# An antibody Fv against a bacterial methyltransferase DNA-binding domain protein

The target is a bacterial methylated-DNA-[protein]-cysteine S-methyltransferase DNA binding domain-containing protein.

Target sequence: MAKRGNRLHGDVAELSAFQLVYRLVRQIPPGRVLTYGQISARLGHLLSPAAVGWALHVCPADVPWHRVVNAQGRCSTERLPDFPPGLQRRLLEAEGVVFDPQGRLDLAYYAWDGGAGASFDDGKERQGP

Starting Fv, numbered sequentially along its heavy (H:) and light (L:) chains: VH: EVQLVQSGAEVKKPGASVKVSCKASGYTSTHNATHWVRQAPGQGLEWIGGIAPGYSYTKYRRKFQGRVTMTADTSTSTVYMELSSLRSEDTAVYYCTRLGSPNGDSARYYWGQGTLVTVSS VL: DVQVTQSPSSLSASVGDRVTITCRSSQSLTDDDGFNGLSWYLHKPGKAPQLLIYGASMRASGVPDRFSGSGSGTDFTLTISSLQPEDFATYYCLQMYYGTWTFGQGTKVEIK

This is the structural model for those sequences.
């Protein structure tokens, strides 16, 4: 399928901007996170980080929205009236995520690299986490 | 395609209770909160509270704490708002609303048609 | 206690006019990622409220291009670039950031 015409049918459907967010977020493994900005960047800035936040605010039940945190490593849903206080943090803690006393997780440790992890054959394990 | 259908108008005496229902038809997402908003004659919109049944969670405006109870019946896709110890100032049109994304690329609140509650002696 | 104040409380305008309504919050409604917990609604008597703008600047589905929202922090603006006959209504801003909903008091837009 080198040519991208409108002839591709069957079960293939065009994904909306929000559906692209959901597909990406569903891939985040338990115990790992992305930020709203990281999702925005991975989607080529089709959505701003704020728009990613709105997509997750309305997401289907099977989307692990709790694995998306703000740029400070904090749970952003604590202020929204649609979610019980502390729910996002409790869901992440159940997946092994540890928060400091200020409610921050360590983004350097918990950020998901999306399967683009360090090459083990380069002979230098130094740059990996 | 999603529709929120509320129960019919009610006339109540002061001190009574009223229970308004809001049934979702068509697509229903049980994880989105349902909010209740009212408008008294000549007044603006006033938030009463919300319920997120999928998380067993309610939040009420402080003004209504102790007089309002929100419940859900997920088998019928229906939420309820019960307001007790009614006063004449509770006369209003009561709306339910729920956030959704009808086409997956924007947000929309779906609104019920409103339920007039009249409190008079 | 988040307070939300709209200005003006009412205005008279003609079809084709540019209309600007402001909304001020006692506390910032903007998070570190630029999320704005501020929405704009249109309300006509006998009808349910209609969402116009969510996230301060994002048009809801089916809302005409003449409606635009802007602002961040504590100050937000709804603009109608060219008022149409169907736009005569009451407009509300809504904050949803601090665990509750707070509506502004409303701005009634009347025909001149």
């Amino acid at each position: 399928m080198a040519k991208r015409g409108n002839r591709l049918h069957g079960d293939v459907a065009e994904l909306s901007a929000f559906q692209l967010v959901y597909r990406l977020v569903r891939q985040i493994p338990p115990g790992r996170v992305l930020t709203y900005g990281q999702i925005s960047a991975r989607l080529g800035h089709l959505l701003s980080p704020a728009a990613v936040g709105w997509a997750l605010h309305v997401c289907p039940a099977d989307v692990p929205w709790h694995r998306v945190v703000n740029a400070q490593g904090r749970c952003s849903t604590e202020r929204l009236p649609d979610f019980p206080p502390g729910l996002q943090r409790r869901l992440l803690e159940a997946e092994g995520v540890v928060f400091d006393p200020q409610g921050r997780l360590d983004l350097a440790y918990y950020a998901w690299d999306g399967g683009a992890g360090a090459s083990f054959d380069d002979g230098k394990e130094r740059q990996g986490p | 395609e999603v529709q929120l259908v509320q129960s019919g108008a009610e006339v109540k005496k002061p001190g009574a209770s009223v229970k308004v229902s809001c049934k979702a038809s068509g697509y229903t997402s049980t994880h989105n909160a349902t909010h209740w908003v009212r408008q008294a004659p000549g007044q603006g919109l006033e938030w009463i509270g919300g319920i997120a049944p999928g998380y067993s969670y309610t939040k009420y405006r402080r003004k209504f704490q102790g007089r309002v109870t929100m419940t859900a019946d997920t088998s019928t896709s229906t939420v309820y708002m019960e307001l007790s110890s009614l006063r004449s100032e509770d006369t209003a049109v009561y709306y339910c609303t729920r956030l959704g994304s009808p086409n997956g690329d924007s947000a929309r609140y779906y609104w019920g048609q409103g339920t007039l509650v009249t409190v008079s002696s | 206690d988040v307070q939300v104040t709209q200005s003006p409380s009412s205005l008279s305008a003609s079809v084709g006019d540019r209309v600007t309504i402001t909304c001020r919050s006692s506390q910032s409604l903007t998070d570190d990622d630029g999320f704005n917990g501020l929405s704009w609604y249109l309300h006509k008597p006998g009808k349910a409220p209609q969402l116009l703008i969510y996230g301060a600047s994002m048009r809801a589905s089916g809302v005409p291009d003449r409606f635009s929202g802007s602002g961040s922090g504590t100050d937000f603006t709804l603009t109608i670039s060219s008022l149409q006959p169907e736009d005569f209504a009451t407009y509300y801003c809504l904050q949803m950031y601090y665990g509750t909903w707070t509506f502004g008091q409303g701005t009634k837009v009347e025909i001149k």

All structures and outcomes here are computed predictions, and none has been confirmed by experiment.

## The heavy-chain loops and the Trp54 contact

The first design carries H:Y57I in CDR-H2, where H:Tyr57 lies against the target's Phe83, Pro84 and Pro85 (target residues take no prefix). The replacement is predicted to make the Fv bind worse, so the start remains the working design. The variant cannot be placed reliably on the target. A flat ring probably covers this phenylalanine and proline surface better than branched isoleucine does.

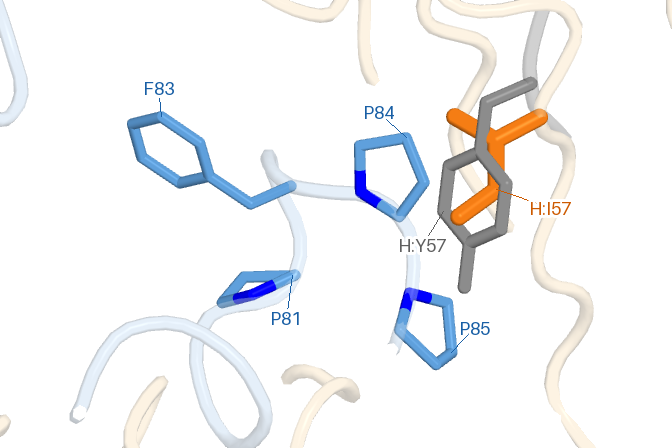
H:Y57I beside Phe83, Pro84 and Pro85, with the old side chain gray, the new one orange and target residues blue. In every panel, a dashed line is a polar contact in that particular model; only those that persist from model to model count as bonds in the text.

H:S106T alters a CDR-H3 serine that has no consistent contact with the target. By computation, it should lower affinity, and it is dropped. No dependable binding arrangement emerges, and the contacts do not explain why an added methyl group costs anything.

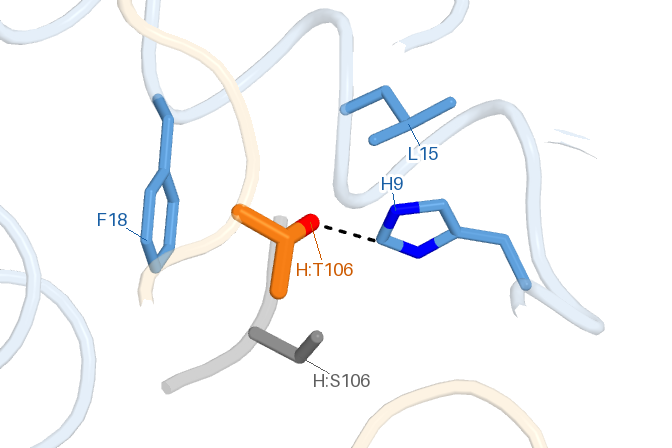
H:S106T near the target's His9, Leu15 and Phe18.

L:M96Q replaces a CDR-L3 methionine that rests on Trp54. In its presence, predicted binding appears diminished, and methionine stays. The new contacts are uncertain. Glutamine has a similar reach, but its amide may be costly to bury against an indole ring that suits a nonpolar thioether.

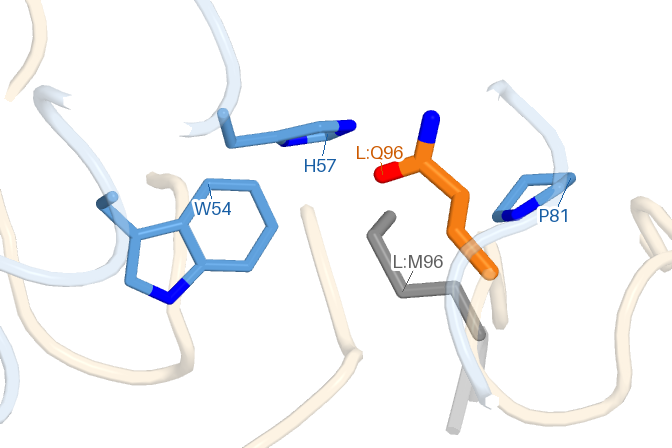
L:M96Q with the target's Trp54, His57 and Pro81.

Back in CDR-H3, H:N103Y puts a ring in place of an asparagine with no regular target partner. The change seems to hurt modelled binding and is discarded. The complex is poorly defined, and no lost contact accounts for the result.

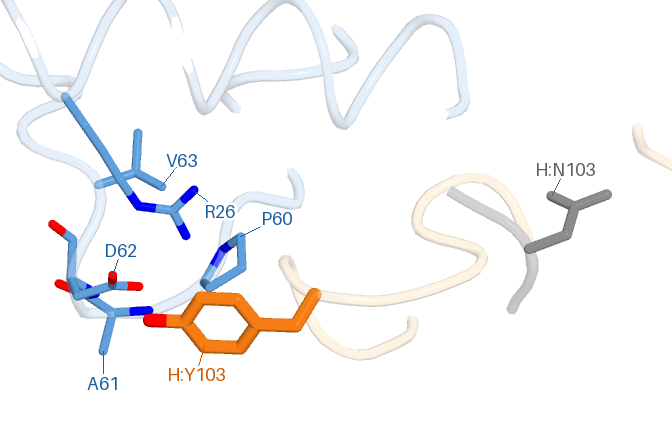
H:N103Y laid onto the earlier design's pose, near Arg26, Pro60, Ala61 and Asp62.

The next design combines H:D105G and H:S106H. H:Asp105 only grazes Ser16, while H:Ser106 has no lasting contact. Together the replacements are expected to make the Fv bind worse, and neither is kept. With no trustworthy placement, the effect of a more flexible backbone cannot be separated from that of a bulkier neighbour.

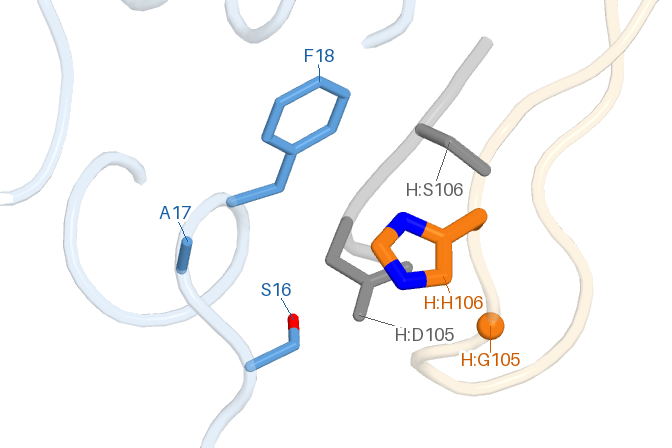
H:D105G and H:S106H laid onto the earlier design's pose, beside Ser16, Ala17 and Phe18.

H:D105Y changes only the aspartate that grazes Ser16. In silico, this should reduce affinity, so the working design is unchanged. The bound geometry is again unresolved. One possibility is that a large ring fits poorly where the loop approaches Ser16.

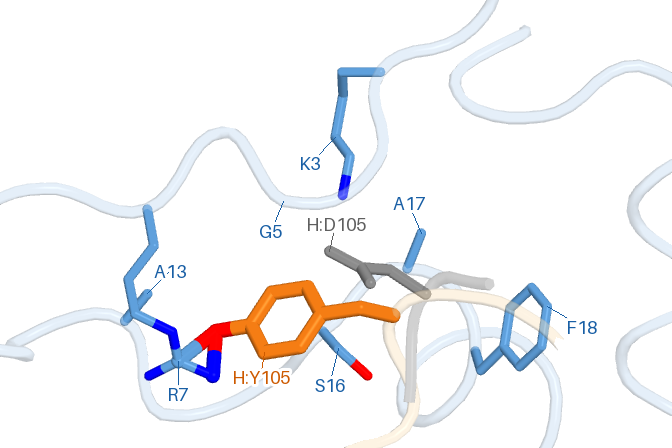
H:D105Y with target residues including Arg7, Ser16, Ala17 and Phe18.

## CDR-L1 and the target's Phe83 loop

L:G34A adds a methyl group to a CDR-L1 glycine that brushes Ala50. With it, predicted binding appears enhanced, and this becomes the working design. L:Ala34 meets Tyr36. Elsewhere, L:Asp31 gains a hydrogen bond to Ser76 and H:Ala107 reaches Trp54, while L:Asp33 stops leaning on Asn70. Glycine allows many backbone conformations, so a small side chain may help settle the loop against the target.

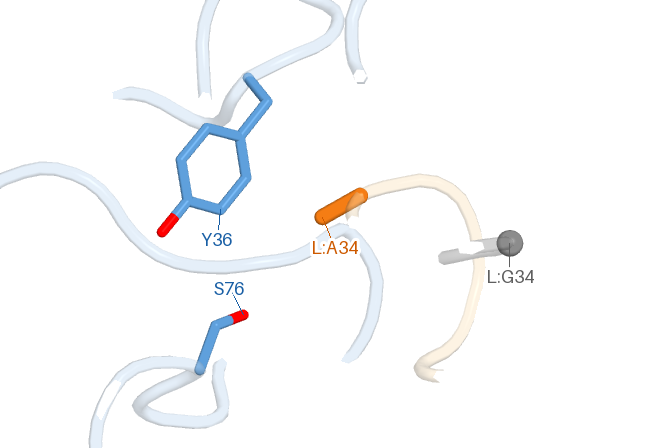
L:G34A near Tyr36 and Ser76, with the old binder laid onto the new pose.

H:Y57R and H:S106G come next, replacing the tyrosine on Phe83, Pro84 and Pro85 and a serine that now skims Phe18. The pair seems to hurt computed binding severely and is rejected. No convincing complex results. Loss of the ring is a plausible cause, as with isoleucine, although the glycine may share the blame.

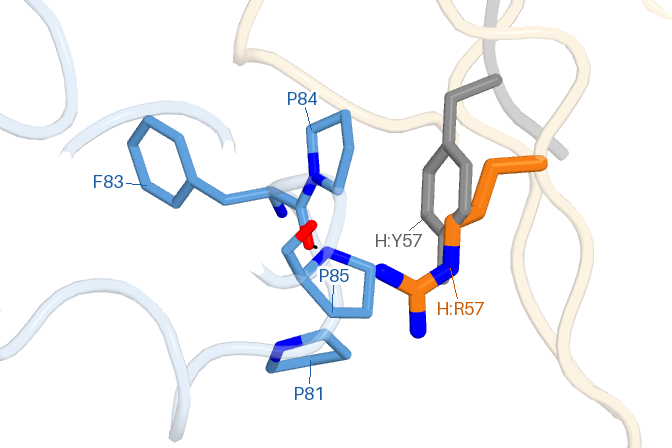
H:Y57R beside the target's Pro81, Phe83, Pro84 and Pro85.

L:F35T shrinks a CDR-L1 residue that sits against Trp54 and Leu80. The Fv is predicted to bind about as well as before, and phenylalanine is retained. L:Thr35 makes only glancing contact with Ala50, but the backbone of L:Ala34 gains a hydrogen bond to that residue's backbone. H:Tyr55 loses both its packing and its hydrogen bond with Trp65. The new backbone bond may offset some of these losses.

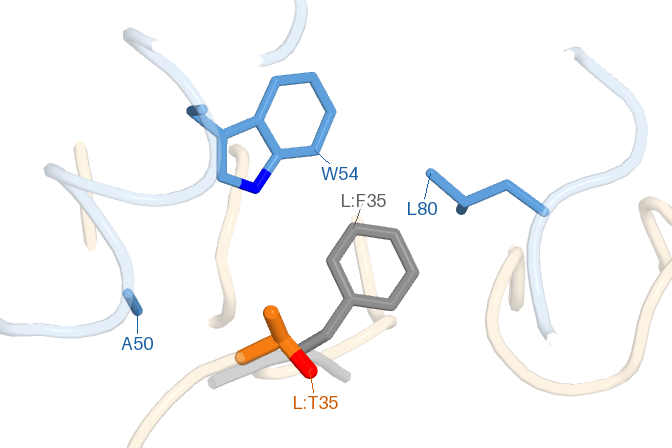
L:F35T with the target's Ala50, Trp54 and Leu80.

H:Y57I returns, now with H:S106Y, again altering the cover over Phe83, Pro84 and Pro85 and the serine at the edge of Phe18. By calculation, the pair should lower affinity sharply, and it is set aside. Its contacts cannot be assigned with confidence. A ring added in CDR-H3 apparently fails to compensate for one removed from CDR-H2, and may do harm of its own.

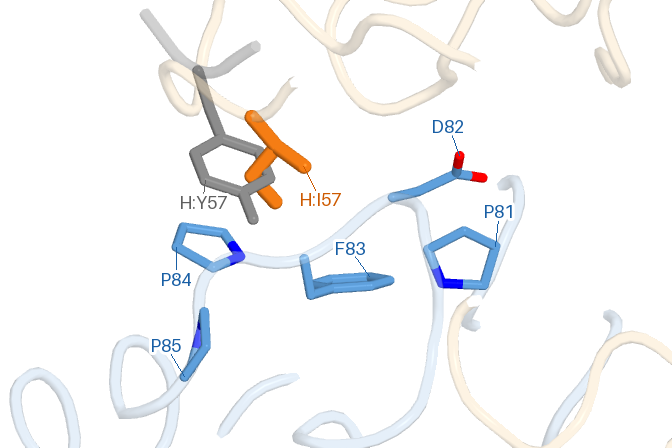
H:Y57I against the target stretch from Pro81 to Pro85.

## The heavy chain at Val58, Ser16 and Trp65

H:S29Y and H:G100A are made together. H:Ser29 in CDR-H1 has no stable target contact, and H:Gly100 in CDR-H3 just reaches Val58. In their presence, modelled binding appears stronger, and both enter the working design. H:Tyr29 still lacks a steady partner and H:Ala100 still only brushes Val58, so the contacts leave the gain unexplained. Better loop organisation is conceivable, but neither replacement can be credited alone.

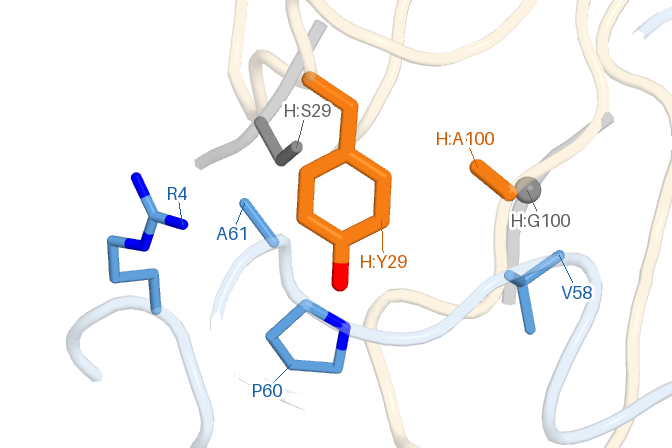
H:S29Y and H:G100A with the target's Arg4, Val58, Pro60 and Ala61.

H:G104Y adds a ring to a CDR-H3 glycine whose backbone hydrogen-bonds to Ser16 and to the backbone of Phe18. The change seems to do little to predicted binding and is not adopted. H:Tyr104 preserves those bonds and lies against Gln19, Tyr22 and Pro60. The main chain probably does the useful work here, since the added contact brings no clear benefit.

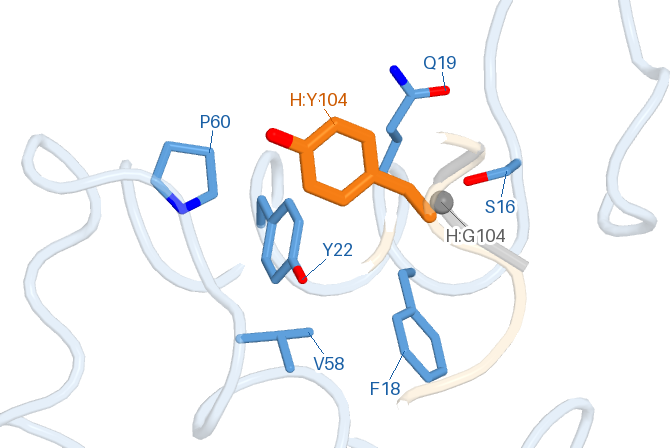
H:G104Y among the target's Ser16, Phe18, Gln19, Tyr22 and Pro60.

H:D105N removes the charge from an aspartate in light contact with Ser16 and Phe18. The Fv is expected to bind much as before, so aspartate stays. H:Asn105 settles against Ser16 and hydrogen-bonds to the backbone of Ala17. Set beside the tyrosine result, this suggests that size and shape matter more here than negative charge.

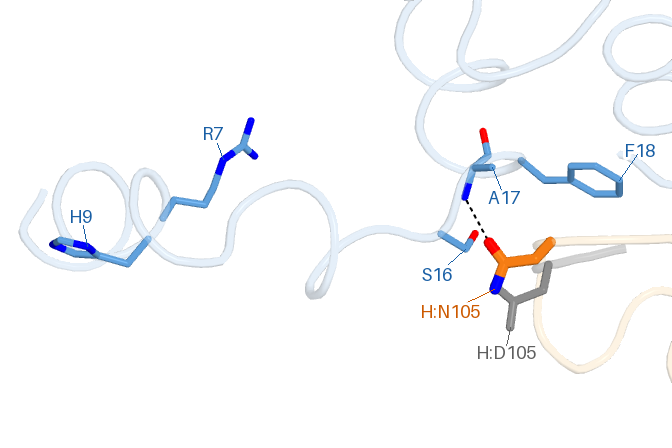
H:D105N beside the target's Ser16, Ala17 and Phe18.

H:Y55R replaces the CDR-H2 tyrosine nestled among Trp65, Phe83, Pro84 and Leu87. In silico, it should weaken affinity greatly, and tyrosine is kept. H:Arg55 still touches Phe83 and Pro84 and bonds to the backbone of Asp82, but gives up Trp65 and Leu87. H:Tyr57 gains contact with Pro81, and L:Tyr97 and L:Tyr98 gain hydrogen bonds with Arg79, while L:Asp31 loses its bonds to Asn70 and Ser76. This largely nonpolar patch likely prefers an aromatic ring to a charged, flexible chain.

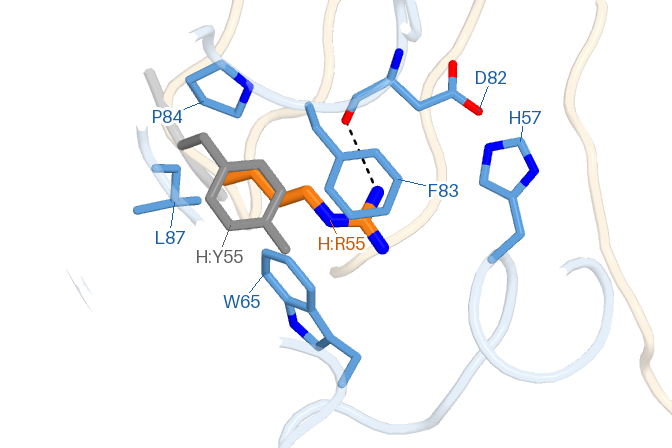
H:Y55R among the target's Trp65, Asp82, Phe83, Pro84 and Leu87.

## Around Arg79, Trp54 and Ala50

L:G99R gives a long side chain to a CDR-L3 glycine that pairs with Arg79 through a backbone hydrogen bond. With arginine present, computed binding appears enhanced, and the replacement joins the working design. L:Arg99 keeps that bond, rests against Arg79 and Pro85, and hydrogen-bonds to the backbones of Glu78, Leu80 and Phe83, while L:Tyr98 loses its packing with Arg79. The likely reason is that the guanidinium group, rich in hydrogen-bond donors, suits the carbonyl oxygens this target loop presents.

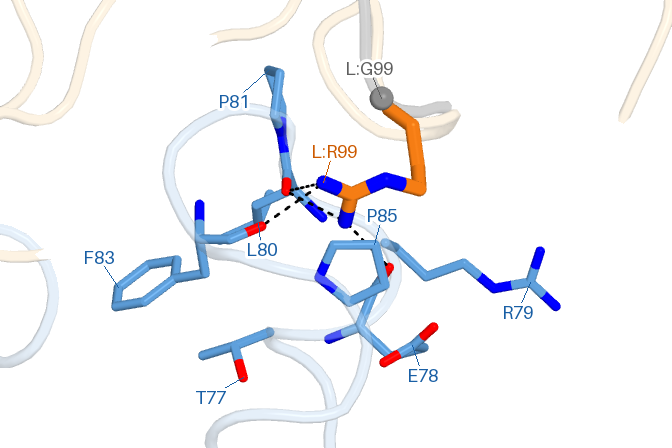
L:G99R with the target's Glu78, Arg79, Leu80, Phe83 and Pro85.

H:A33N and H:A107F enlarge a CDR-H1 alanine touching Asp82 and a CDR-H3 alanine touching Val58. The pair seems to make no real difference to predicted binding and is left out. H:Phe107 spreads over Phe18, Trp54 and Val58, whereas H:Asn33 scarcely meets Asp82. H:Thr30 gains Cys59 and Pro60, L:Phe35 trades Ala50 for Trp54, and L:Arg99 loses its bonds to Leu80 and Phe83. Added packing and lost hydrogen bonds may cancel, though each replacement's share is unknown.

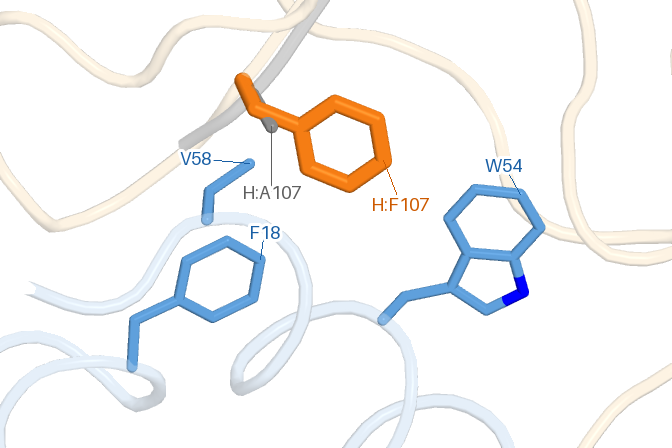
H:A107F with the target's Phe18, Trp54 and Val58.

L:A34T revisits CDR-L1, where alanine touches Tyr36 and shares a backbone hydrogen bond with Ala50. By computation, it should raise affinity, and it is carried forward. L:Thr34 keeps the Ala50 bond without the Tyr36 contact, while L:Met58 meets Ser48 and L:Tyr97 hydrogen-bonds to Arg79. The progression from glycine through alanine to threonine suggests that restricting the loop's shape matters more than touching Tyr36.

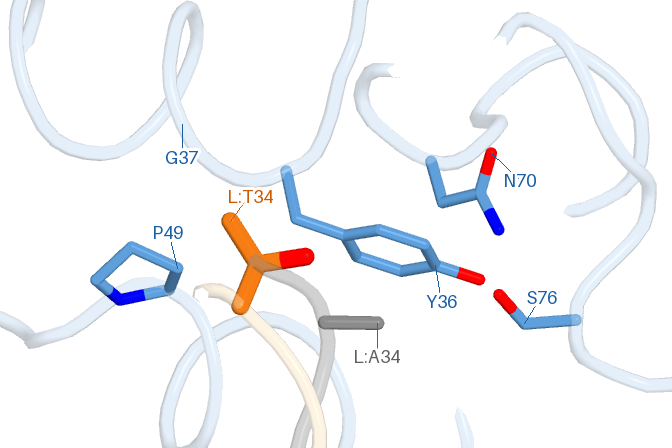
L:A34T near the target's Tyr36, Pro49, Asn70 and Ser76.

## The interface as a whole

The best design overall carries H:S29Y, H:G100A, L:G34T and L:G99R. It is predicted to bind far better than the start, with a confidently modelled interface.

Its sequence: VH: EVQLVQSGAEVKKPGASVKVSCKASGYTYTHNATHWVRQAPGQGLEWIGGIAPGYSYTKYRRKFQGRVTMTADTSTSTVYMELSSLRSEDTAVYYCTRLASPNGDSARYYWGQGTLVTVSS VL: DVQVTQSPSSLSASVGDRVTITCRSSQSLTDDDTFNGLSWYLHKPGKAPQLLIYGASMRASGVPDRFSGSGSGTDFTLTISSLQPEDFATYYCLQMYYRTWTFGQGTKVEIK

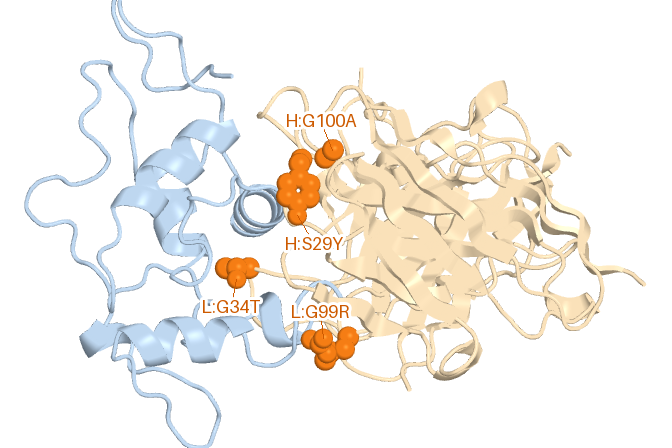
The final complex, with the target pale blue, the binder pale orange and side chains that differ from the start as orange spheres.

The predictions favor a binder that holds the target's stretch from Glu78 to Leu87 with both rings and hydrogen bonds. H:Tyr55 and H:Tyr57 supply aromatic cover around Phe83 and Pro84, L:Trp101 rests on Pro81, H:His35 bonds to Asp82, and L:Arg99 engages the backbone. Around Trp54 they favor nonpolar or aromatic company, such as H:Leu99 and L:Tyr54, and methionine over glutamine at L:96. They also prefer threonine at L:34, and H:Tyr29 with H:Ala100, which are assessed only as a pair.

The predictions argue against trading the ring of H:Tyr55 for a charge or that of H:Tyr57 for a branched chain, and against enlarging H:Asn103, H:Asp105 or H:Ser106. A ring is tolerated at H:104, and at H:107 alongside H:A33N, but the extra contact alone is not expected to strengthen binding.